Designing a nanobody against a Paracoccus carph-isopro domain-containing protein

The target was a carph-isopro domain-containing protein from Paracoccus, possibly a single domain of it: MTYAHRIIQKFGGVRAAAAACRKAPSTVQGWKDRGSIPDAEKPLVLAAAIRNGIAISRDDFWPIDSTTSEDAA

The starting design was a 116-residue nanobody: EVKLVESGGGLVQPGGSLRLSCAASGSDISMFVMGWYRQTPGKQRDLVADIHIDGDTIYGDSVKGRFTISRDNTKNTVYLQMNSLKPEDTAVYYCYGIDSLVDHYWGQGTQVTVSS

Co-folded model of the target and the binder:
Amino acid sequence: MTYAHRIIQKFGGVRAAAAACRKAPSTVQGWKDRGSIPDAEKPLVLAAAIRNGIAISRDDFWPIDSTTSEDAA
Amino acid sequence: EVKLVESGGGLVQPGGSLRLSCAASGSDISMFVMGWYRQTPGKQRDLVADIHIDGDTIYGDSVKGRFTISRDNTKNTVYLQMNSLKPEDTAVYYCYGIDSLVDHYWGQGTQVTVSS
Repeated sequence: MTYAHRIIQKFGGVRAAAAACRKAPSTVQGWKDRGSIPDAEKPLVLAAAIRNGIAISRDDFWPIDSTTSEDAA
Repeated sequence: EVKLVESGGGLVQPGGSLRLSCAASGSDISMFVMGWYRQTPGKQRDLVADIHIDGDTIYGDSVKGRFTISRDNTKNTVYLQMNSLKPEDTAVYYCYGIDSLVDHYWGQGTQVTVSS
């Protein structure tokens, strides 16, 4: 499971993440399908997590298993 | 070492106005999400407002129409204009920022008290 997929699941799925981030569901589905969140969107995603009390931190965007997730792109 | 320092808090009567400032140092905030949260004793922090890189803003439901967030990237500063203040706006107001590395930062807080 990619870091983007894990983050989206923490929001409660694509629709929940899209609502929280104020993005179209298709945009968030694209993040899930690619397994990555654009660097310009990462601060906005963390801001949405903080607003909604979702336990997401910097480490979730720069995964501990960096040798596998980054290479999968 | 990003530092956020709030100022502009104080005591104000209901219906009054205050302008909070959050001066940032240690990094250029033009690429940060910046915002304000507030906390009353015994409660969790509530969103007041945040402002994104492209200037898009989000407000908490209880402050919409009364508060305005803005940023001046040339002064590395974020502002919160608070109008039509109510006693329920009494809280410690915290500035926060999220940088391009997805680290987040909080200021020390500034007290706003709205009392008749």

Every structure and outcome here was computed, and none was measured in an experiment. Numbering runs sequentially along each chain, not by an antibody scheme.

The nanobody sat on a mostly helical site. Its V33 (CDR1), H52 (CDR2) and I98, V102 and H104 (CDR3) covered a largely nonpolar patch formed by target K42, P43, L44, L46, A47 and F61. Binder D50, D56 and D103 formed salt bridges with target R51, R22 and R58, respectively. From the framework, Y37 rested on target I50 and hydrogen-bonded to the backbone of target R51, while binder L47 lay against that same arginine. All swaps below were in the binder, and each candidate was compared with the current lead, initially this design.

The first candidate, V33A, D56E and I98L, was predicted to weaken binding greatly. V33 and I98 had covered target P43 and its neighbors, and D56 had paired with target R22. The small alanine may have packed less well, but the complex was too uncertain to show it.

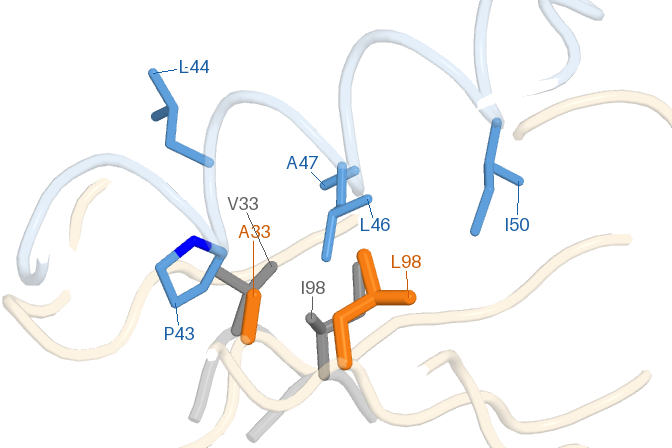
I98L and V33A beside target P43, L44, L46 and A47, with old side chains gray, new ones orange and target residues blue. In every panel, a dashed line is a polar contact in that particular model; only those that persist from model to model count as bonds in the text.

V33F with H52I was computed to be unfavorable. Both original residues had leaned on target L44. A rigid phenyl ring might have crowded that spot, although no reliable placement emerged.

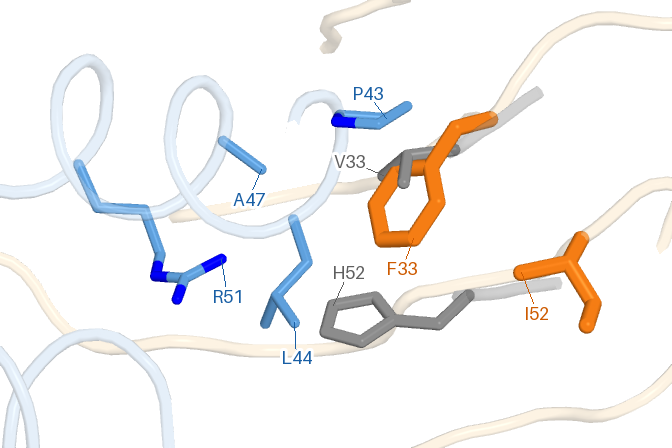
V33F and H52I with target P43, L44 and A47.

Combining V33L, D99V and L101E was expected to reduce affinity sharply. D99 had only grazed target P43, whereas V33 had packed against it and the L101 backbone had hydrogen-bonded to target W62. The new contacts were unresolved, leaving the cause open.

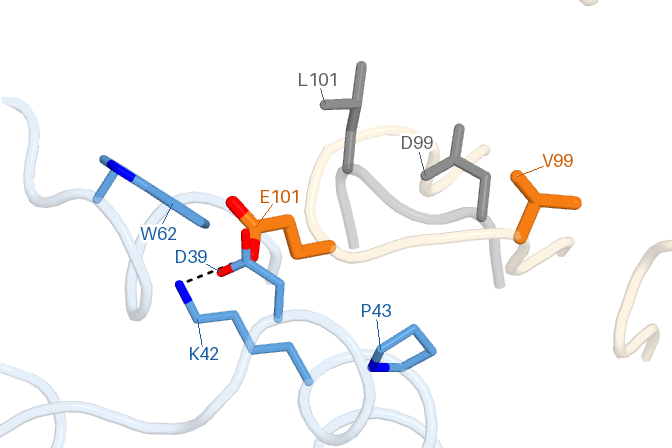
L101E and D99V near target D39, K42, P43 and W62.

In CDR3, I98Y, V102M and D103W were predicted to be severely damaging. I98 and V102 had both lain on target L46, and D103 had paired with target R58. Larger side chains may have crowded the space around that leucine, but the model was too doubtful to say.

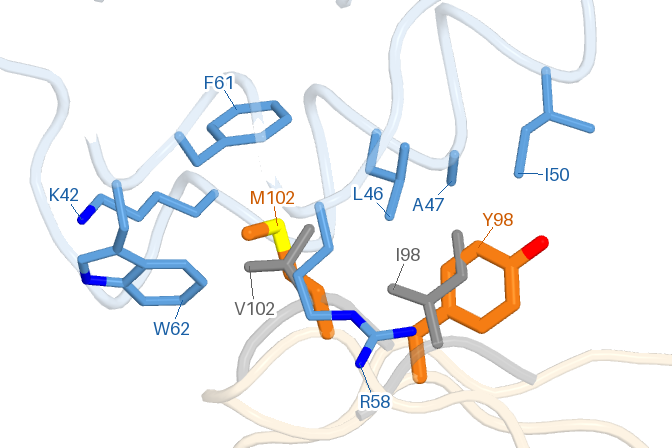
V102M and I98Y with target K42, L46, A47 and F61.

D50N, L101F and D103E were computed to be highly unfavorable. Asparagine resembles aspartate in shape but lacks the charge for a salt bridge to target R51, and glutamate lengthened the acid facing target R58. No dependable structure showed which swap mattered.

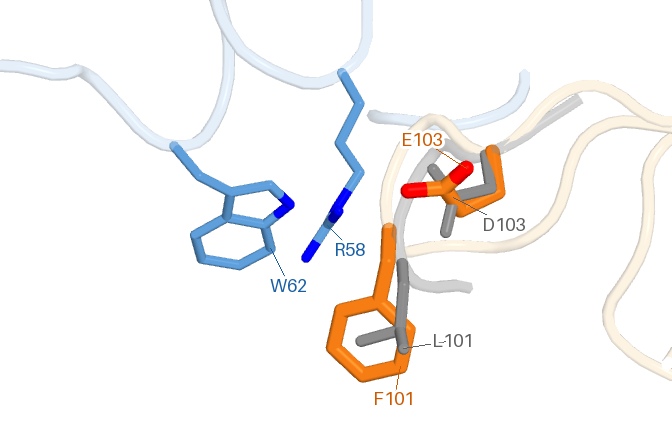
L101F and D103E overlaid on the earlier design's pose, with target R58 and W62.

The CDR2 pair D56E and I58D was predicted to weaken binding. Where I58 had lain against target R22 and R51, D58 formed salt bridges with both. However, E56 now scarcely reached target R22, and binder L101 lost its backbone bond to target W62. The new ion pairs apparently did not repay these losses.

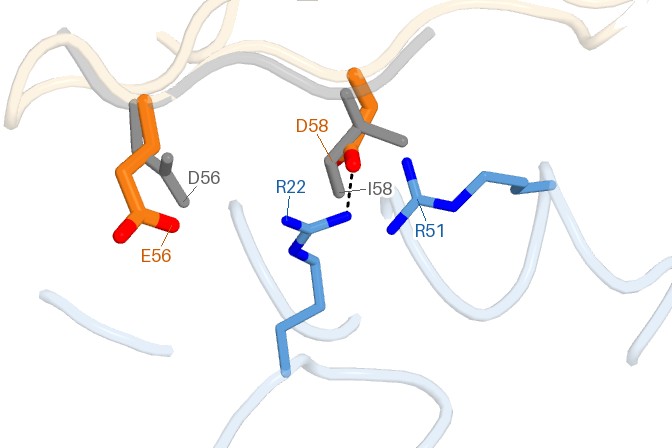
I58D and D56E with target R22 and R51.

A candidate bearing D50P, D56S and I98L was expected to reduce affinity greatly. It removed the acids paired with target R51 and R22, and proline may also have strained the backbone. Its position on the target remained uncertain.

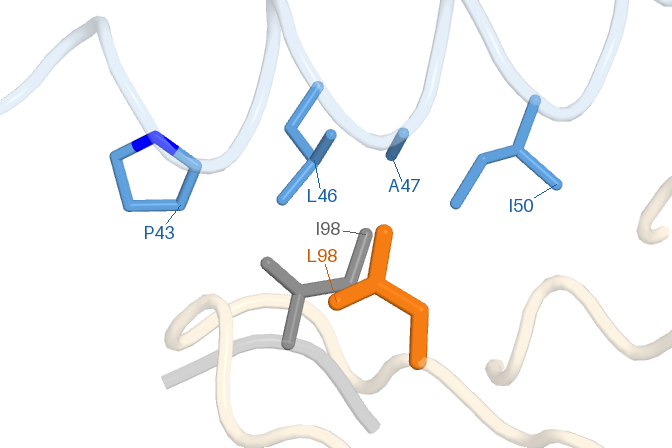
I98L beside target P43, L46, A47 and I50.

V33A, H52F and Y96G were predicted to be very damaging. V33 and H52 had shared target L44, while Y96 had only brushed target A47. Replacing tyrosine with glycine might have unsettled the nanobody itself, but there was no trustworthy complex to inspect.

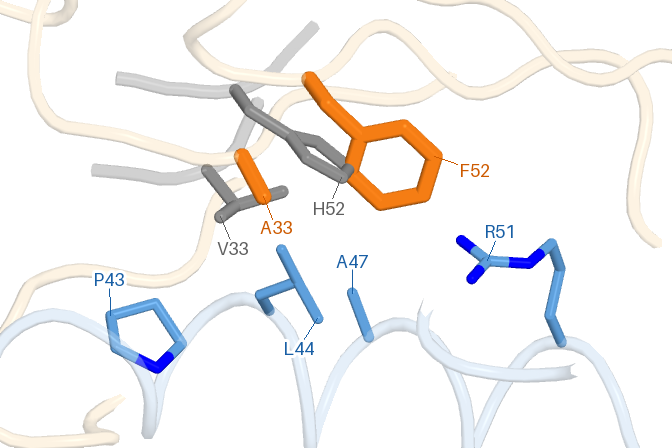
H52F and V33A with target P43, L44 and A47.

D50S, T57S and S100L were computed to be strongly unfavorable. T57 and S100 had made only glancing contact, so losing the salt bridge from D50 to target R51 was the likeliest cause, though the new arrangement could not be established.

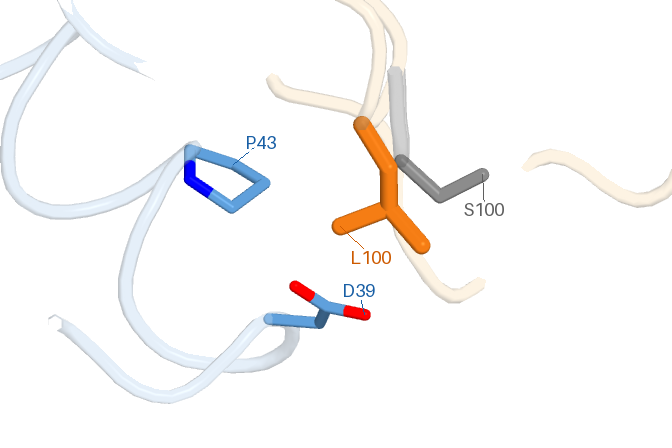
S100L near target D39 and P43.

S100G with H104V was predicted to strengthen binding, and this candidate became the current lead. V104 lay on target L46 as histidine had, and G100 skimmed target W62 as well as P43. Valine may have suited the nonpolar leucine better than histidine did, but the contacts changed too little to credit either swap.

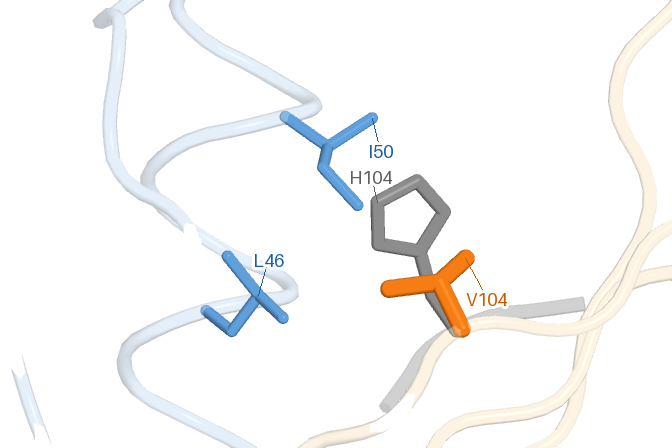
H104V beside target L46 and I50.

F32R, L101R and D103Y were expected to enhance affinity greatly, and all were carried forward. In CDR1, R32 reached target P43, whereas F32 had had no steady partner. R101 kept the backbone hydrogen bond that L101 had made to target R58 in the preceding lead, but lost the one to target W62. Y103 packed against target R58 in place of the salt bridge, a reasonable trade because aromatic rings pair well with arginine. Binder V33 also gained target A47, and binder V102 gained target P43 and R58. This suggested a closer overall fit, with no single swap isolated as its cause.

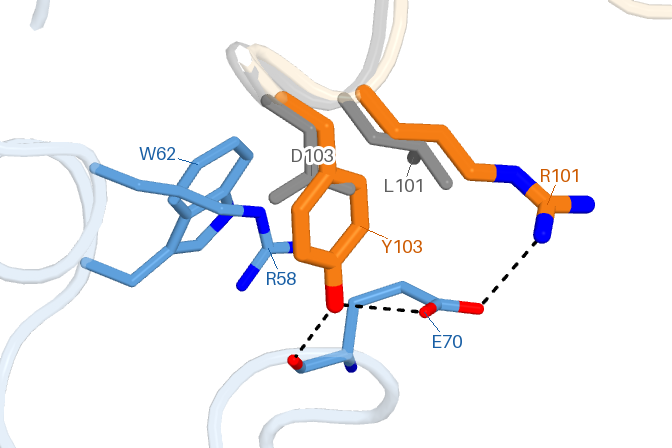
L101R and D103Y with target R58, W62 and E70.

On that background, D50S, R101F and V104L were predicted to weaken binding severely. The old residues had engaged target R51, R58 and the L46 and I50 patch, respectively. The candidate could not be placed reliably, but the missing acid at binder position 50 was again a suspect.

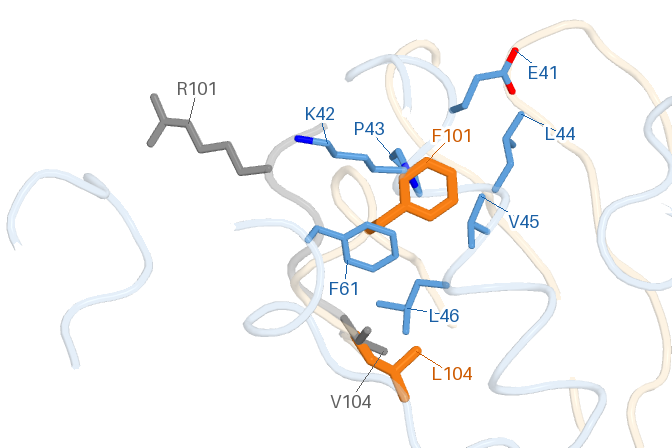
R101F and V104L overlaid on the earlier design's pose, with target K42, P43, L46 and F61.

H52Q, V102I and Y103F were computed to be unfavorable. Q52 still met target L44 and F103 still met target R58, but I102 lost valine's contacts with target L46 and W62. Even one extra carbon may have fitted poorly there, although the other swaps could have contributed.

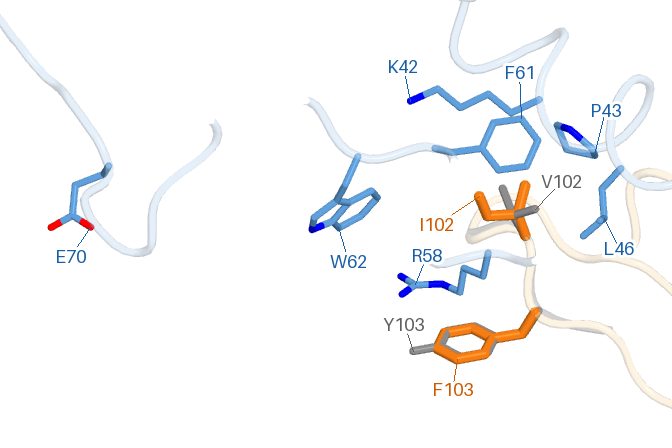
V102I and Y103F with target K42, L46, R58, F61 and W62.

Together, V33I, D50H and D99E were expected to reduce affinity steeply. V33 had rested on target L44 and A47, and D99 had hardly touched the target. Histidine could not supply the negative charge that D50 had offered target R51, a plausible cause that the uncertain complex could not confirm.

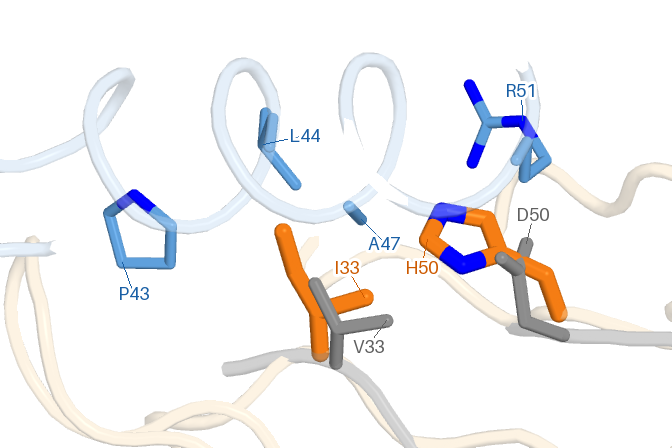
V33I and D50H overlaid on the earlier design's pose, with target P43, L44, A47 and R51.

H52D, I58V and I98V were predicted to be tolerated, with binding about unchanged, and the current lead stayed. V58 preserved the packing on target R22 and R51. D52 hardly reached target L44, and V98 kept target P43 while letting go of L46 and A47. The contacts did not explain why this thinner interface cost so little.

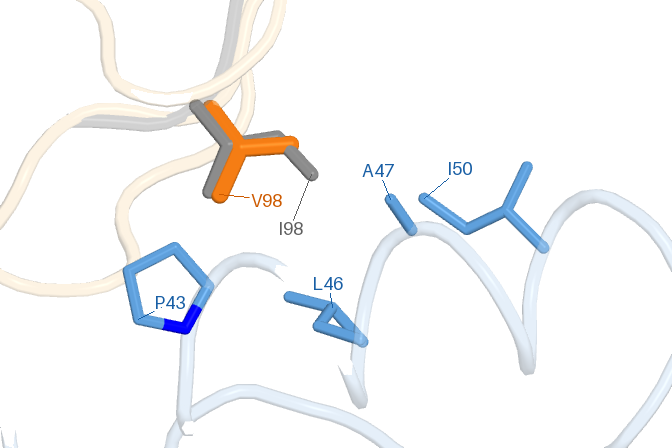
I98V beside target P43, L46, A47 and I50.

The adjacent swaps R101K, V102Y and Y103F were computed to be highly unfavorable. K101 and F103 retained their contacts with target R58, but Y102 gave up target L46, F61 and W62, and binder V104 also left target L46. Binder Y96 and W106 gained target I50, and binder Y37 gained packing on target R51. The tyrosine may have been too large for valine's niche, shifting the nanobody on the site.

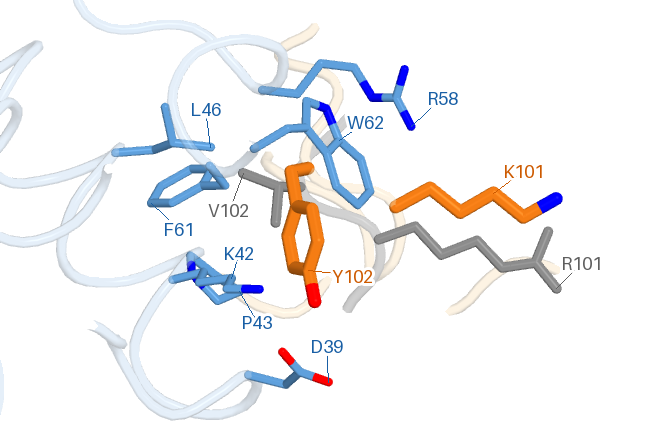
V102Y and R101K with target K42, P43, L46, R58, F61 and W62.

V33Q, D50K and I98T were predicted to be severely damaging. They put polar groups where V33 and I98 had covered the target's nonpolar helix face, and a positive charge where D50 had paired with target R51. Charge repulsion seemed likely, though no credible pose was available to check it.

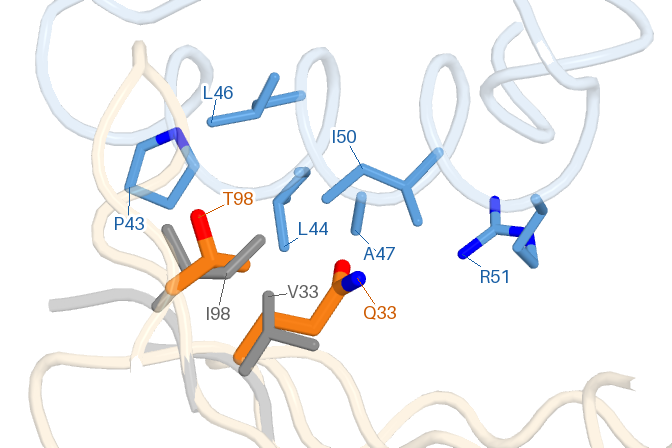
V33Q and I98T overlaid on the earlier design's pose, with target P43, L44, L46, A47 and R51.

A candidate with V33M, I58V and G100F was predicted to strengthen binding, and it became the current lead. M33 lay on target L44 and A47 as valine had, V58 kept target R22 and R51, and F100, like glycine, only grazed target P43. Flexible methionine may have molded better to the helix, but the unchanged partners left the gain unexplained.

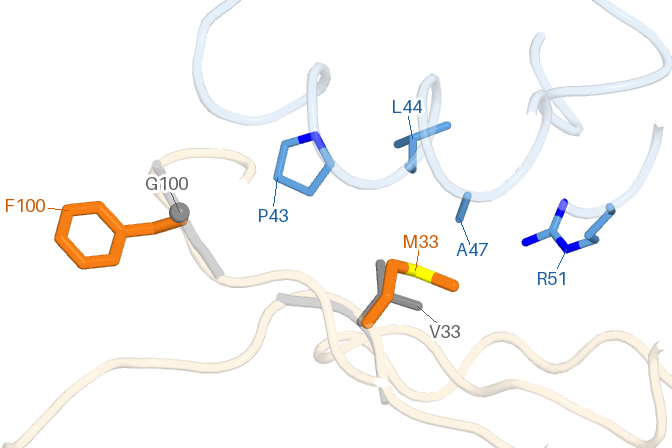
V33M and G100F with target P43, L44, A47 and R51.

R32K, V58H and V102Y were expected to reduce affinity greatly. K32 stayed on target P43, H58 added a hydrogen bond to target R51, and binder T57 gained a backbone hydrogen bond to target R22. Against this, Y102 lost target P43, L46 and W62, and binder M33 lost target L44. The added polar contacts apparently did not make up for the lost nonpolar packing, and a bulky residue at position 102 was again suspect.

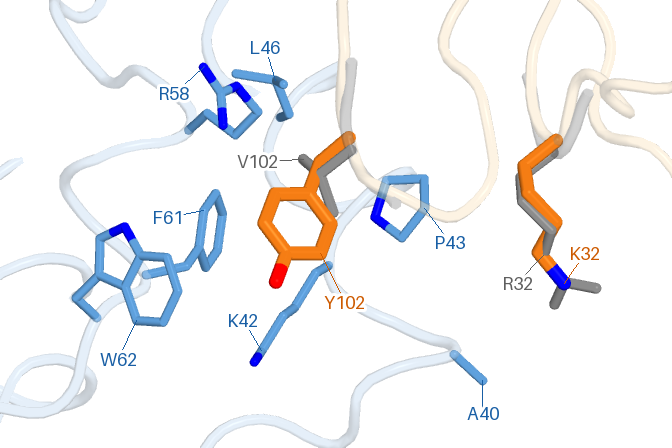
V102Y and R32K with target K42, P43, L46, R58, F61 and W62.

The best design overall carried F32R, V33M, I58V, S100F, L101R, D103Y and H104V. Its interface was modelled with confidence, and it was predicted to bind far more strongly than the starting design. Its sequence was: EVKLVESGGGLVQPGGSLRLSCAASGSDISMRMMGWYRQTPGKQRDLVADIHIDGDTVYGDSVKGRFTISRDNTKNTVYLQMNSLKPEDTAVYYCYGIDFRVYVYWGQGTQVTVSS

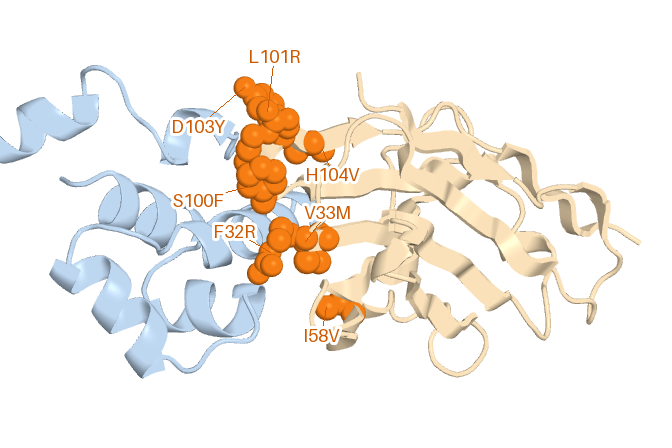
The whole final complex, with the target pale blue, the binder pale orange and side chains that differ from the start as orange spheres.

For this target, the predictions favored nonpolar cover over the helix face formed by target P43, L44, L46, A47 and I50, supplied largely by binder M33, I98, V102 and V104 and framework Y37. Binder position 102 appeared to need a compact side chain. Valine there reached target K42, P43, L46, R58, F61 and W62, and every candidate with methionine, isoleucine or tyrosine fared worse.

Around that patch, the predictions favored a partner for each of three target arginines: binder D50 for target R51, binder D56 for target R22, and binder Y103 with the R101 backbone for target R58. Valine or isoleucine suited binder position 58, against the first two arginines, and binder R32 added a contact at target P43. Every candidate that replaced D50 was predicted to bind far more weakly, and none that replaced D56 matched its lead. Because swaps always came in groups, these preferences remained inferences. On balance, the predictions favored keeping both aspartates, avoiding bulk at binder position 102, and not trading central nonpolar packing for extra polar contacts at the edge.